# Tracing mutations in a minibinder designed against YbeY

The target was the endoribonuclease YbeY from Alphaproteobacteria.

Target sequence: MSATIDIDIQDRLWLAQLRTARAICRRAAQAALHEAPRRPKTAAVLVIALAGDAAVRALNRDFRHKDKPTNVLSFPADARATLPGQPRFLGDIVLARQTVAREARAQRKRFADHLTHLVVHGTLHLLDYDHEVEAQAQRMEALEVRILAGLGVADPYA

Starting binder sequence: MDLSFEEFIELNKKILELIRKSKKDSKEYKKLVKEFKKLYEYAKKYEPFPNKLQFEMNLEYFLKQ

Folding the sequences together gives this model.
């Protein structure tokens, strides 16, 4: 399975706050794509946008109709929009730097570990995993914990 | 931007479906590819917009044909 993880630095302060942010995002997304049962069987592409709170809130408002802050948004692509001979575009994951940093401090987590968790979480959403119903949430969270353990990240739900 | 993400994706899907139904290199096909390009150029001015990379990949595919 070949996957291209395109990192779009929209908020330059991401790299000032975490020099290895690109590598962390690639490693997290690749691990999720490797371990997930719903992983694509063909070459795939996804985008991770390292953004700020204002941009994420605007996207949440304009494209999700929820005018409130959030740490991460996932925008899955329609599989039917993939054309013959093209890699499957999975979608976009957009992260809000200030919120992610604030959450890491509040939860006494390393910024890198919290970022890793949110990228795994967002990647699973692009693969149509969901946590709106308790049974679905338990399955998604169990998969997240297993993936994170392989990355050396402690269980975020403990 | 006047379109929600869902409306934008639906419009993109409709144009792609019409392209698939048209005969390649026909008048209709060429007209639909132009409409798809207009949709991309419209969305491009609102950077970033969701799924931009897929639009670019699809446009490149149509222009290489």
């Amino acid at each position: 399975m070949s996957a291209t993880i395109d990192i779009d630095i929209q908020d330059r302060l991401w790299l000032a706050q975490l020099r290895t942010a690109r590598a962390i995002c690639r490693r997290a997304a690749q691990a999720a794509l490797h371990e997930a049962p719903r992983r694509p069987k063909t070459a795939a592409v996804l985008v991770i946008a390292l953004a700020g709170d204002a941009a994420v809130r605007a996207l949440n408002r304009d494209f999700r109709h929820k005018d409130k802050p959030t740490n991460v948004l996932s925008f899955p692509a329609d599989a039917r929009a993939t054309l013959p001979g093209q890699p499957r575009f999975l979608g976009d994951i957009v992260l809000a730097r200030q919120t992610v940093a604030r959450e890491a401090r509040a939860q006494r987590k390393r910024f890198a570990d919290h970022l890793t968790h949110l990228v795994v979480h967002g990647t699973l959403h692009l693969l149509d995993y969901d946590h709106e119903v308790e049974a679905q949430a338990q399955r998604m969270e169990a998969l997240e914990v297993r993936i994170l353990a392989g990355l050396g990240v402690a269980d975020p739900y403990a | 931007m006047d379109l929600s993400f869902e409306e934008f994706i639906e419009l993109n899907k409709k144009i792609l479906e019409l392209i698939r139904k048209s005969k390649k290199d026909s008048k209709e096909y060429k007209k639909l590819v132009k409409e798809f390009k207009k949709l991309y150029e419209y969305a491009k001015k609102y950077e970033p917009f969701p799924n931009k990379l897929q639009f670019e990949m699809n446009l490149e595919y149509f222009l290489k044909q």

All structures and binding outcomes here were computed predictions, and none was tested by experiment.

## 1. P50T

The predicted effect of P50T was much weaker binding than in the starting design, which served as the first reference. The binder's Pro50 sat in a loop against target Leu59, Phe63 and Phe75. With threonine there, the binder could not be placed reliably. Proline both restricts the backbone and offers a nonpolar ring, so either property may have been missed.

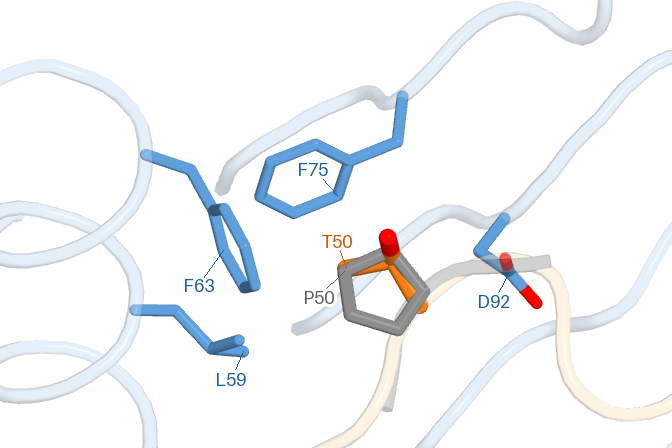
P50T, with the old side chain in gray, the new one in orange, and target Leu59, Phe63, Phe75 and Asp92 in blue. Dashes in these pictures mark polar contacts in a single prediction; only those that persist from model to model count as bonds in the text.

## 2. L53I

Mutant L53I was predicted to preserve affinity. In the binder's third helix, isoleucine touched target Val47 and Phe89 just as leucine had, suggesting that this patch tolerated a change in branching. The reference stayed the same.

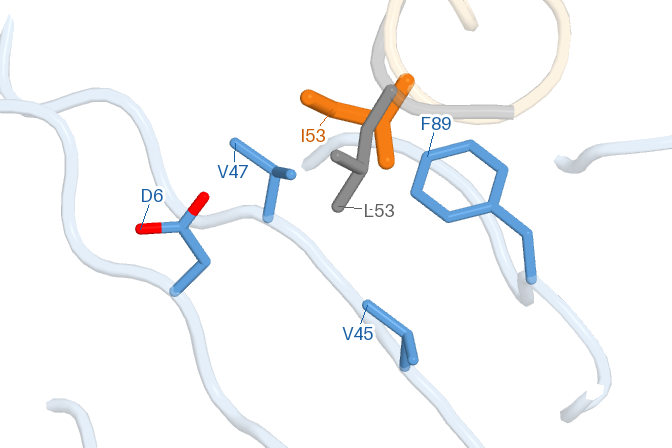
L53I beside target Asp6, Val45, Val47 and Phe89.

## 3. F5Y

With F5Y, the modelled interaction was essentially undisturbed. Phe5, in the binder's first helix, lay against target Phe63 and Phe75, whereas tyrosine kept only the Phe63 contact. Retaining an aromatic ring may have been enough. The mutation was not kept.

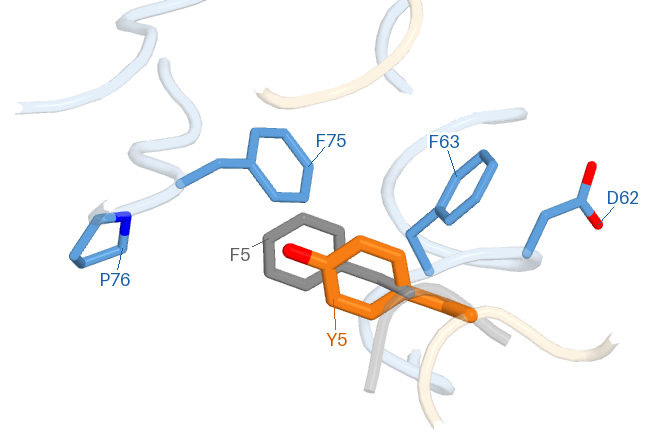
F5Y beside target Asp62, Phe63, Phe75 and Pro76.

## 4. Q54R

The expected effect of Q54R was weaker binding. Gln54, in the binder's third helix, rested against target Ala81 and Phe89, and the mutant gave no dependable bound arrangement. A longer, charged side chain may have fitted poorly between these nonpolar neighbours, though there were no new contacts to confirm this.

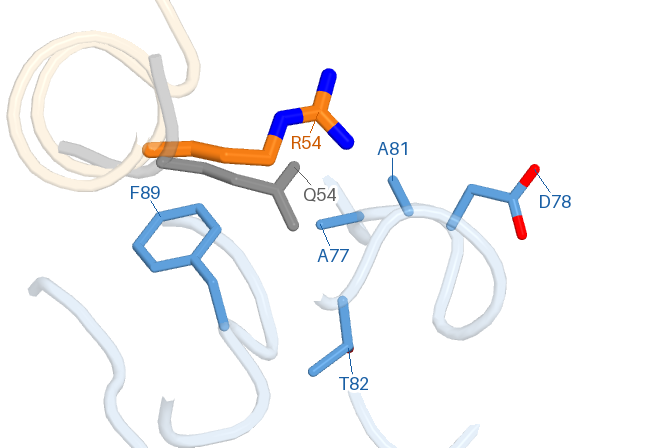
Q54R with target Ala77, Asp78, Ala81, Thr82 and Phe89.

## 5. L3F

Mutant L3F was computed to be affinity-preserving. Neither leucine nor phenylalanine made a lasting target contact from this loop near the binder's N-terminus, so the larger ring apparently had nothing to engage. The starting design remained the reference.

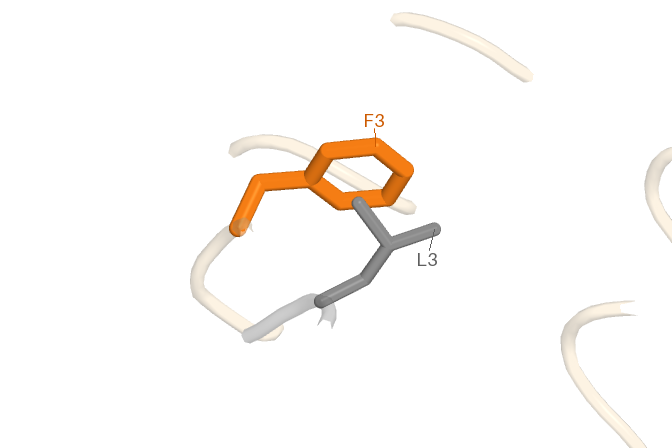
L3F, with no target residue near enough to be shown.

## 6. L63E

Owing to L63E, the predicted interaction was reinforced. Binder position 63, in the third helix, had no consistent contact with the target before or after, so contacts did not explain the gain. Glutamate might simply have suited a solvent-facing site better than leucine. This mutant became the reference.

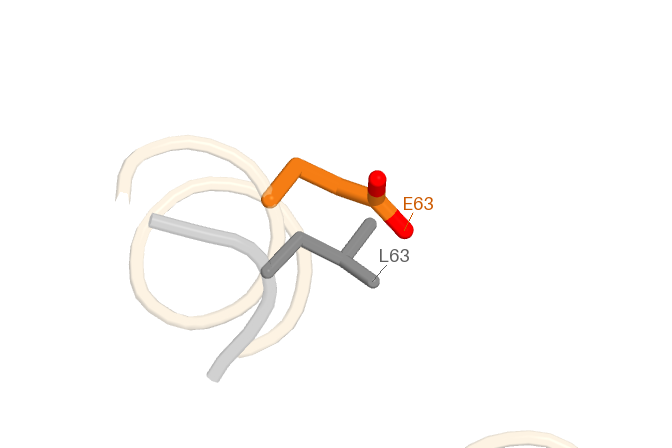
L63E, with no target residue within drawing range.

## 7. E6N

The predicted effect of E6N was neither stronger nor weaker binding. Glu6, in the binder's first helix, only grazed target His65, and asparagine found no regular partner. Little seemed to depend on that touch, and Glu6 was retained.

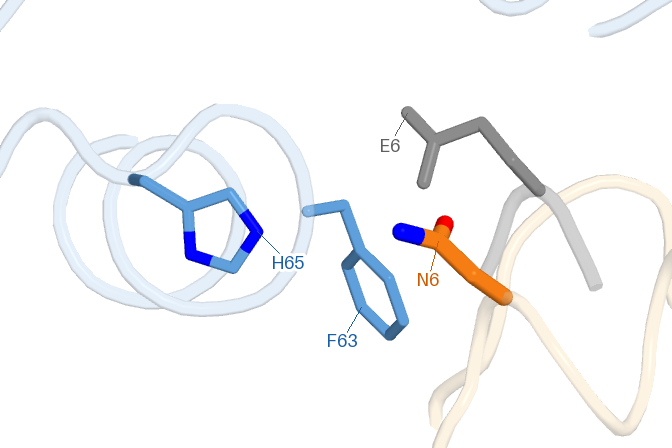
E6N near target Phe63 and His65.

## 8. K13I

Mutant K13I was predicted to enhance affinity. Lys13, in the binder's first helix, formed a salt bridge with target Asp78 but also held its positive charge near target Arg80. Isoleucine stayed against both residues and reached target Ala81 as well. Relief from repulsion, together with added nonpolar contact, plausibly outweighed the lost salt bridge.

Elsewhere, binder Phe49 met target Phe63, while binder Leu53 and Met57 left target Asp6 and Pro87, respectively. The reference became L63E+K13I.

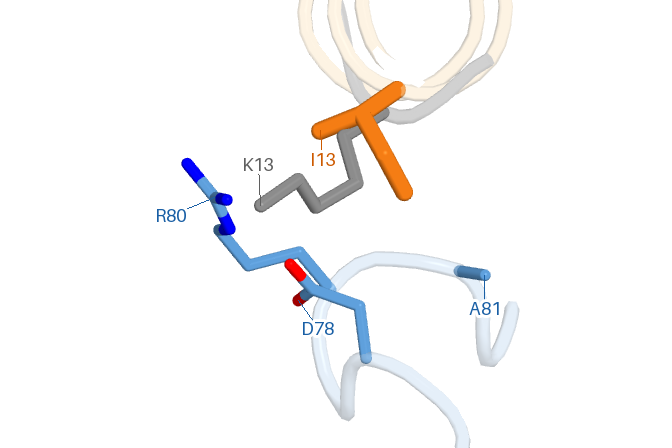
K13I beside target Asp78, Arg80 and Ala81.

## 9. E17P

E17P undermined the modelled interaction. It removed the salt bridge from Glu17, in the binder's first helix, to target Arg80. Binder Arg20 also lost its hydrogen bonds to the backbone of target Arg80 and Thr82, and binder Phe49 left target Phe63. New contacts with target Leu59 and Pro87 did not compensate. Proline cannot donate a backbone hydrogen bond and probably distorted the helix.

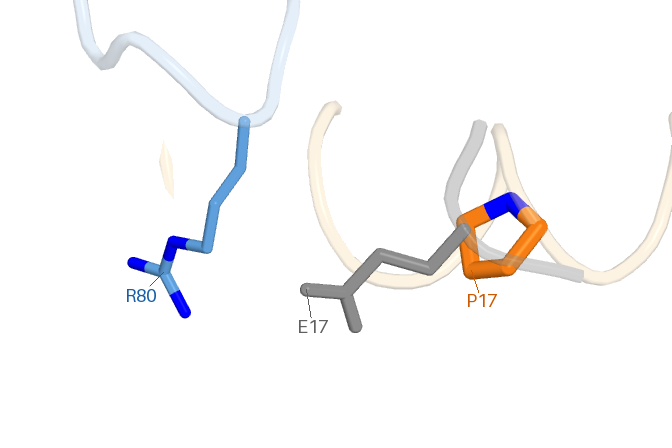
E17P next to target Arg80.

## 10. P50T

When P50T was made in L63E+K13I, its expected effect was weaker binding. The binder's loop proline had leaned on target Phe63 and Phe75, but threonine held no persistent contact. Binder Glu17 also lost its salt bridge to target Arg80, while binder Leu53 regained target Asp6. A small, partly polar residue seemed a poor match for this aromatic surface.

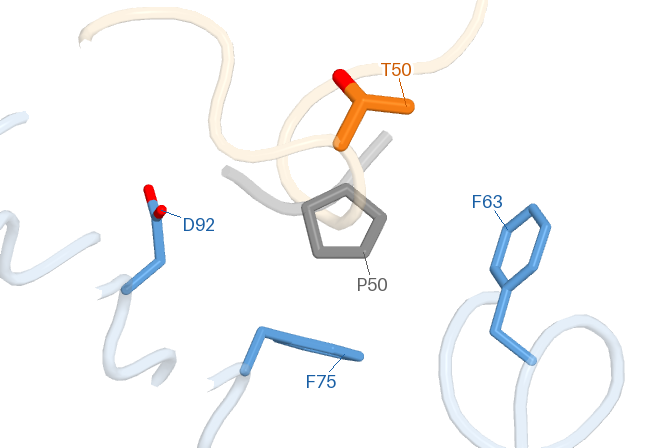
P50T with target Phe63, Phe75 and Asp92.

## 11. P50R

Mutant P50R was computed to lower affinity sharply. Arginine kept proline's contacts with target Phe63 and Phe75 and added target Leu59, which binder Pro48 now touched too. Binder Phe49, however, lost target Phe63. The cost may have come from placing a charge on a hydrophobic patch while loosening the loop. Touching more residues did not imply a better fit.

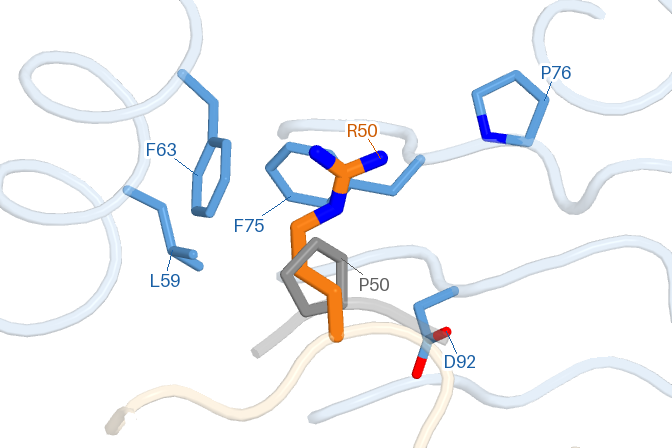
P50R among target Leu59, Phe63, Phe75, Pro76 and Asp92.

## 12. P50M

With P50M, the predicted interaction was undermined. Methionine reached target Leu59, Phe75 and Asp92, but neither it nor binder Phe49 held target Phe63. Since even a nonpolar replacement fell short, proline's compact shape or backbone restraint probably mattered beyond hydrophobicity. The reference kept Pro50.

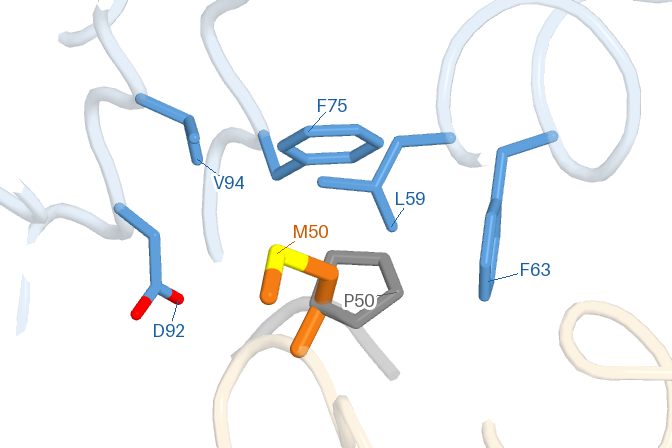
P50M among target Leu59, Phe63, Phe75, Asp92 and Val94.

## 13. L16F

The computed effect of L16F was weaker binding. Leu16, in the binder's first helix, touched target Ala81, and phenylalanine extended to target Leu83 too. Other contacts appeared with target Gln10, Ala49 and Phe75, but binder Arg20 lost its hydrogen bonds to the backbone of target Arg80 and Thr82, and binder Phe49 left target Phe63. The bulky ring may have nudged the helix away from its polar partners.

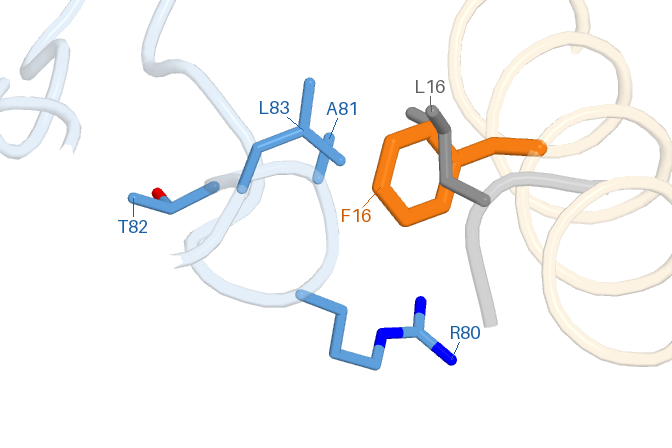
L16F beside target Arg80, Ala81, Thr82 and Leu83.

## 14. L53N

Mutant L53N was predicted to leave affinity about the same. Asparagine kept leucine's contacts with target Val47 and Phe89, so this site apparently accepted a polar group. Binder Met1 gained a contact with target Phe63, and binder Phe5 gained a backbone hydrogen bond to that residue and a contact with target Phe75. These brought no clear benefit, and the reference was unchanged.

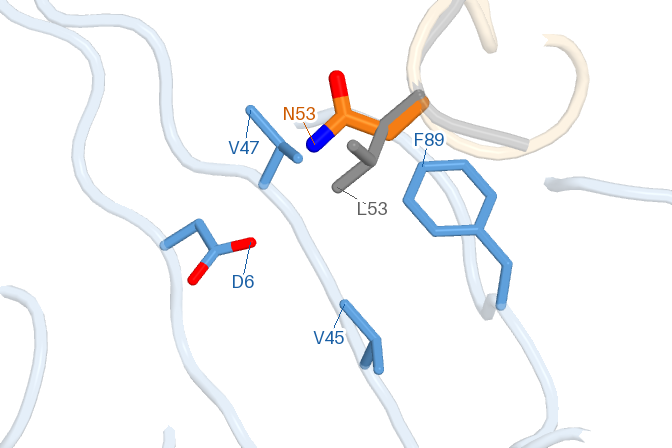
L53N with target Asp6, Val45, Val47 and Phe89.

## 15. F5L

Because of F5L, the modelled interaction was weakened. Leucine still touched target Phe63 from the binder's first helix, but binder Phe49 no longer did, and binder Leu53 picked up target Asp6. Together with the earlier tolerance of tyrosine, this suggested that binder position 5 needed a broad aromatic face.

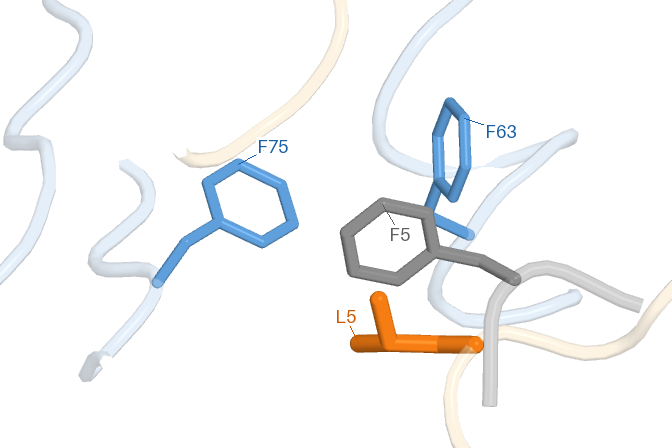
F5L near target Phe63 and Phe75, with the old binder superimposed on the new pose.

## 16. I13L

I13L was expected to make binding neither stronger nor weaker. Leucine matched isoleucine's contacts with target Asp78, Arg80 and Ala81, consistent with either aliphatic residue serving here. Binder Glu17 lost its salt bridge to target Arg80 at no evident cost, hinting that E17P had suffered from more than losing that bridge. The reference kept Ile13.

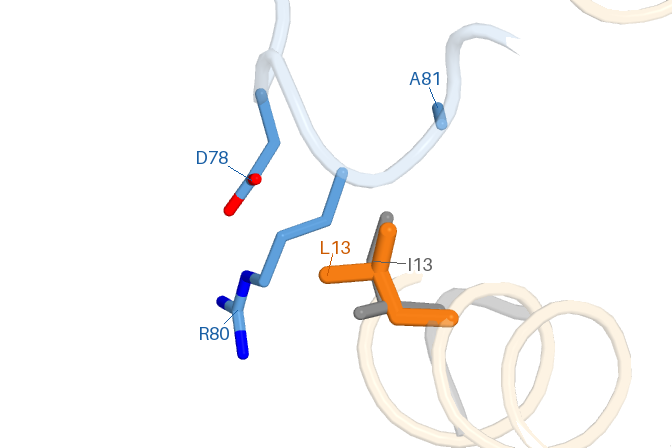
I13L beside target Asp78, Arg80 and Ala81.

## 17. L53H

Mutant L53H was computed to be affinity-enhancing. Histidine retained target Val47 and Phe89 and also reached target Val45. Binder Met1 met target Phe63, while binder Phe5 formed a backbone hydrogen bond with that residue and touched target Phe75.

Those distant gains had also accompanied the neutral L53N, so they were unlikely to be the whole explanation. The flat ring's reach to target Val45, which leucine, isoleucine and asparagine all lacked, was a more plausible cause. The reference became L63E+K13I+L53H.

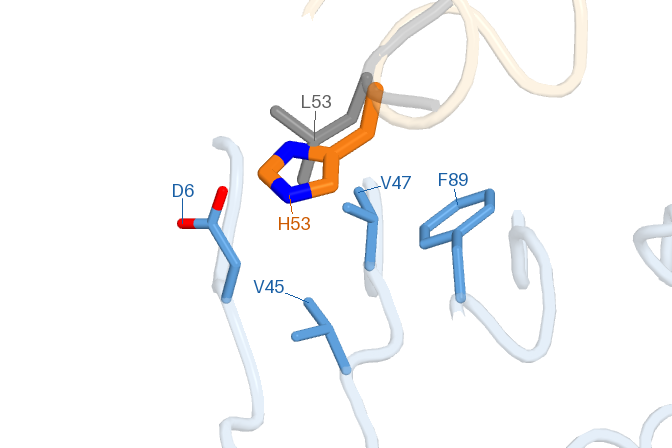
L53H with target Asp6, Val45, Val47 and Phe89.

## 18. F5L

When F5L was repeated in this reference, the predicted interaction was severely undermined. Binder Phe5 now nestled against target Phe63, Arg64, Phe75 and Pro76, with a backbone-to-backbone hydrogen bond to Phe63. Leucine kept only the packing against Phe63.

Binder Met1 also left target Phe63, and binder Glu6 lost a salt bridge to target Arg64. Binder Met57 reached target Phe89 and binder Glu10 escaped the like charge of target Asp78, but neither made up the difference. The penalty was probably larger this time because the ring had more contacts to lose.

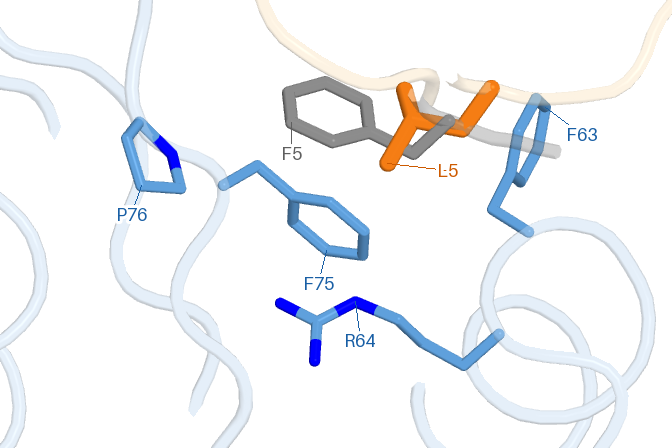
F5L among target Phe63, Arg64, Phe75 and Pro76.

## 19. N51L

The predicted effect of N51L was much weaker binding. Asn51, in the loop before the binder's third helix, hydrogen-bonded to target Asp92 and the backbone of target Phe75 while touching target Ala77 and Phe89. Leucine lay against Phe75 and Ala77 and kept the bond from its own backbone to Asp92, but its side chain could form no hydrogen bonds.

Binder Met1 and Phe5 also lost contacts around target Phe63 and Pro76, and gains at target Leu59 and Phe89 did not offset the losses. Leucine is close to asparagine in size, so the missing amide was the probable cause.

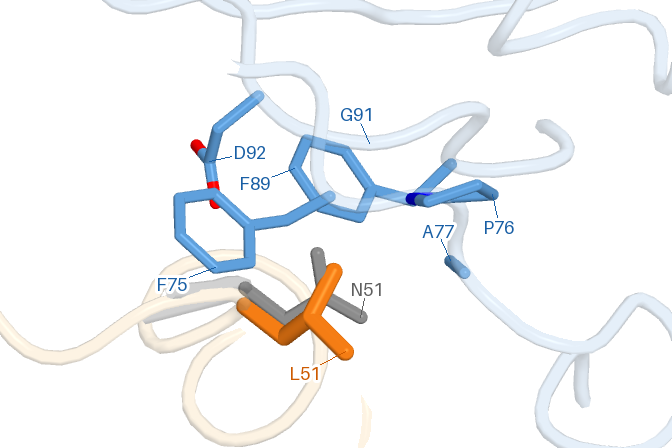
N51L among target Phe75, Pro76, Ala77, Phe89, Gly91 and Asp92.

## The resulting design and the target's preferences

The best design was L63E+K13I+L53H, which was predicted to bind far better than the starting one.

Final binder sequence: MDLSFEEFIELNIKILELIRKSKKDSKEYKKLVKEFKKLYEYAKKYEPFPNKHQFEMNLEYFEKQ

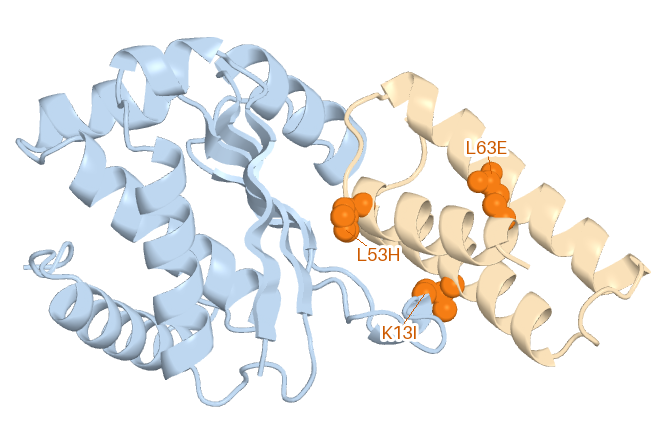
The whole final complex, with the target in pale blue, the binder in pale orange and the side chains changed by L63E+K13I+L53H as orange spheres.

The predictions favored a binder anchored by its loop, with Pro50 against target Leu59, Phe63 and Phe75, and the amide of binder Asn51 bonded to target Asp92 and the Phe75 backbone. They also favored an aromatic ring at binder position 5, facing target Phe63 and Phe75.

Along target Asp78, Arg80 and Ala81, the preferred binder had isoleucine or leucine at 13, leucine at 16, and an unbroken helix presenting Arg20 to the target backbone. In the third helix, histidine did best at 53, spanning target Val45, Val47 and Phe89, and glutamine was preferred to arginine at 54. Binder Met57, Asn58, Tyr61 and Phe62 lined the target stretch from Ala81 to Pro87 but were never varied. Glutamate at binder position 63 was favored without any steady contact.

The changes to avoid in the binder, according to these predictions, were replacing Pro50, removing the amide at 51 or the ring at 5, putting a positive charge at 13 or 54, enlarging Leu16 to phenylalanine, and interrupting the first helix with proline.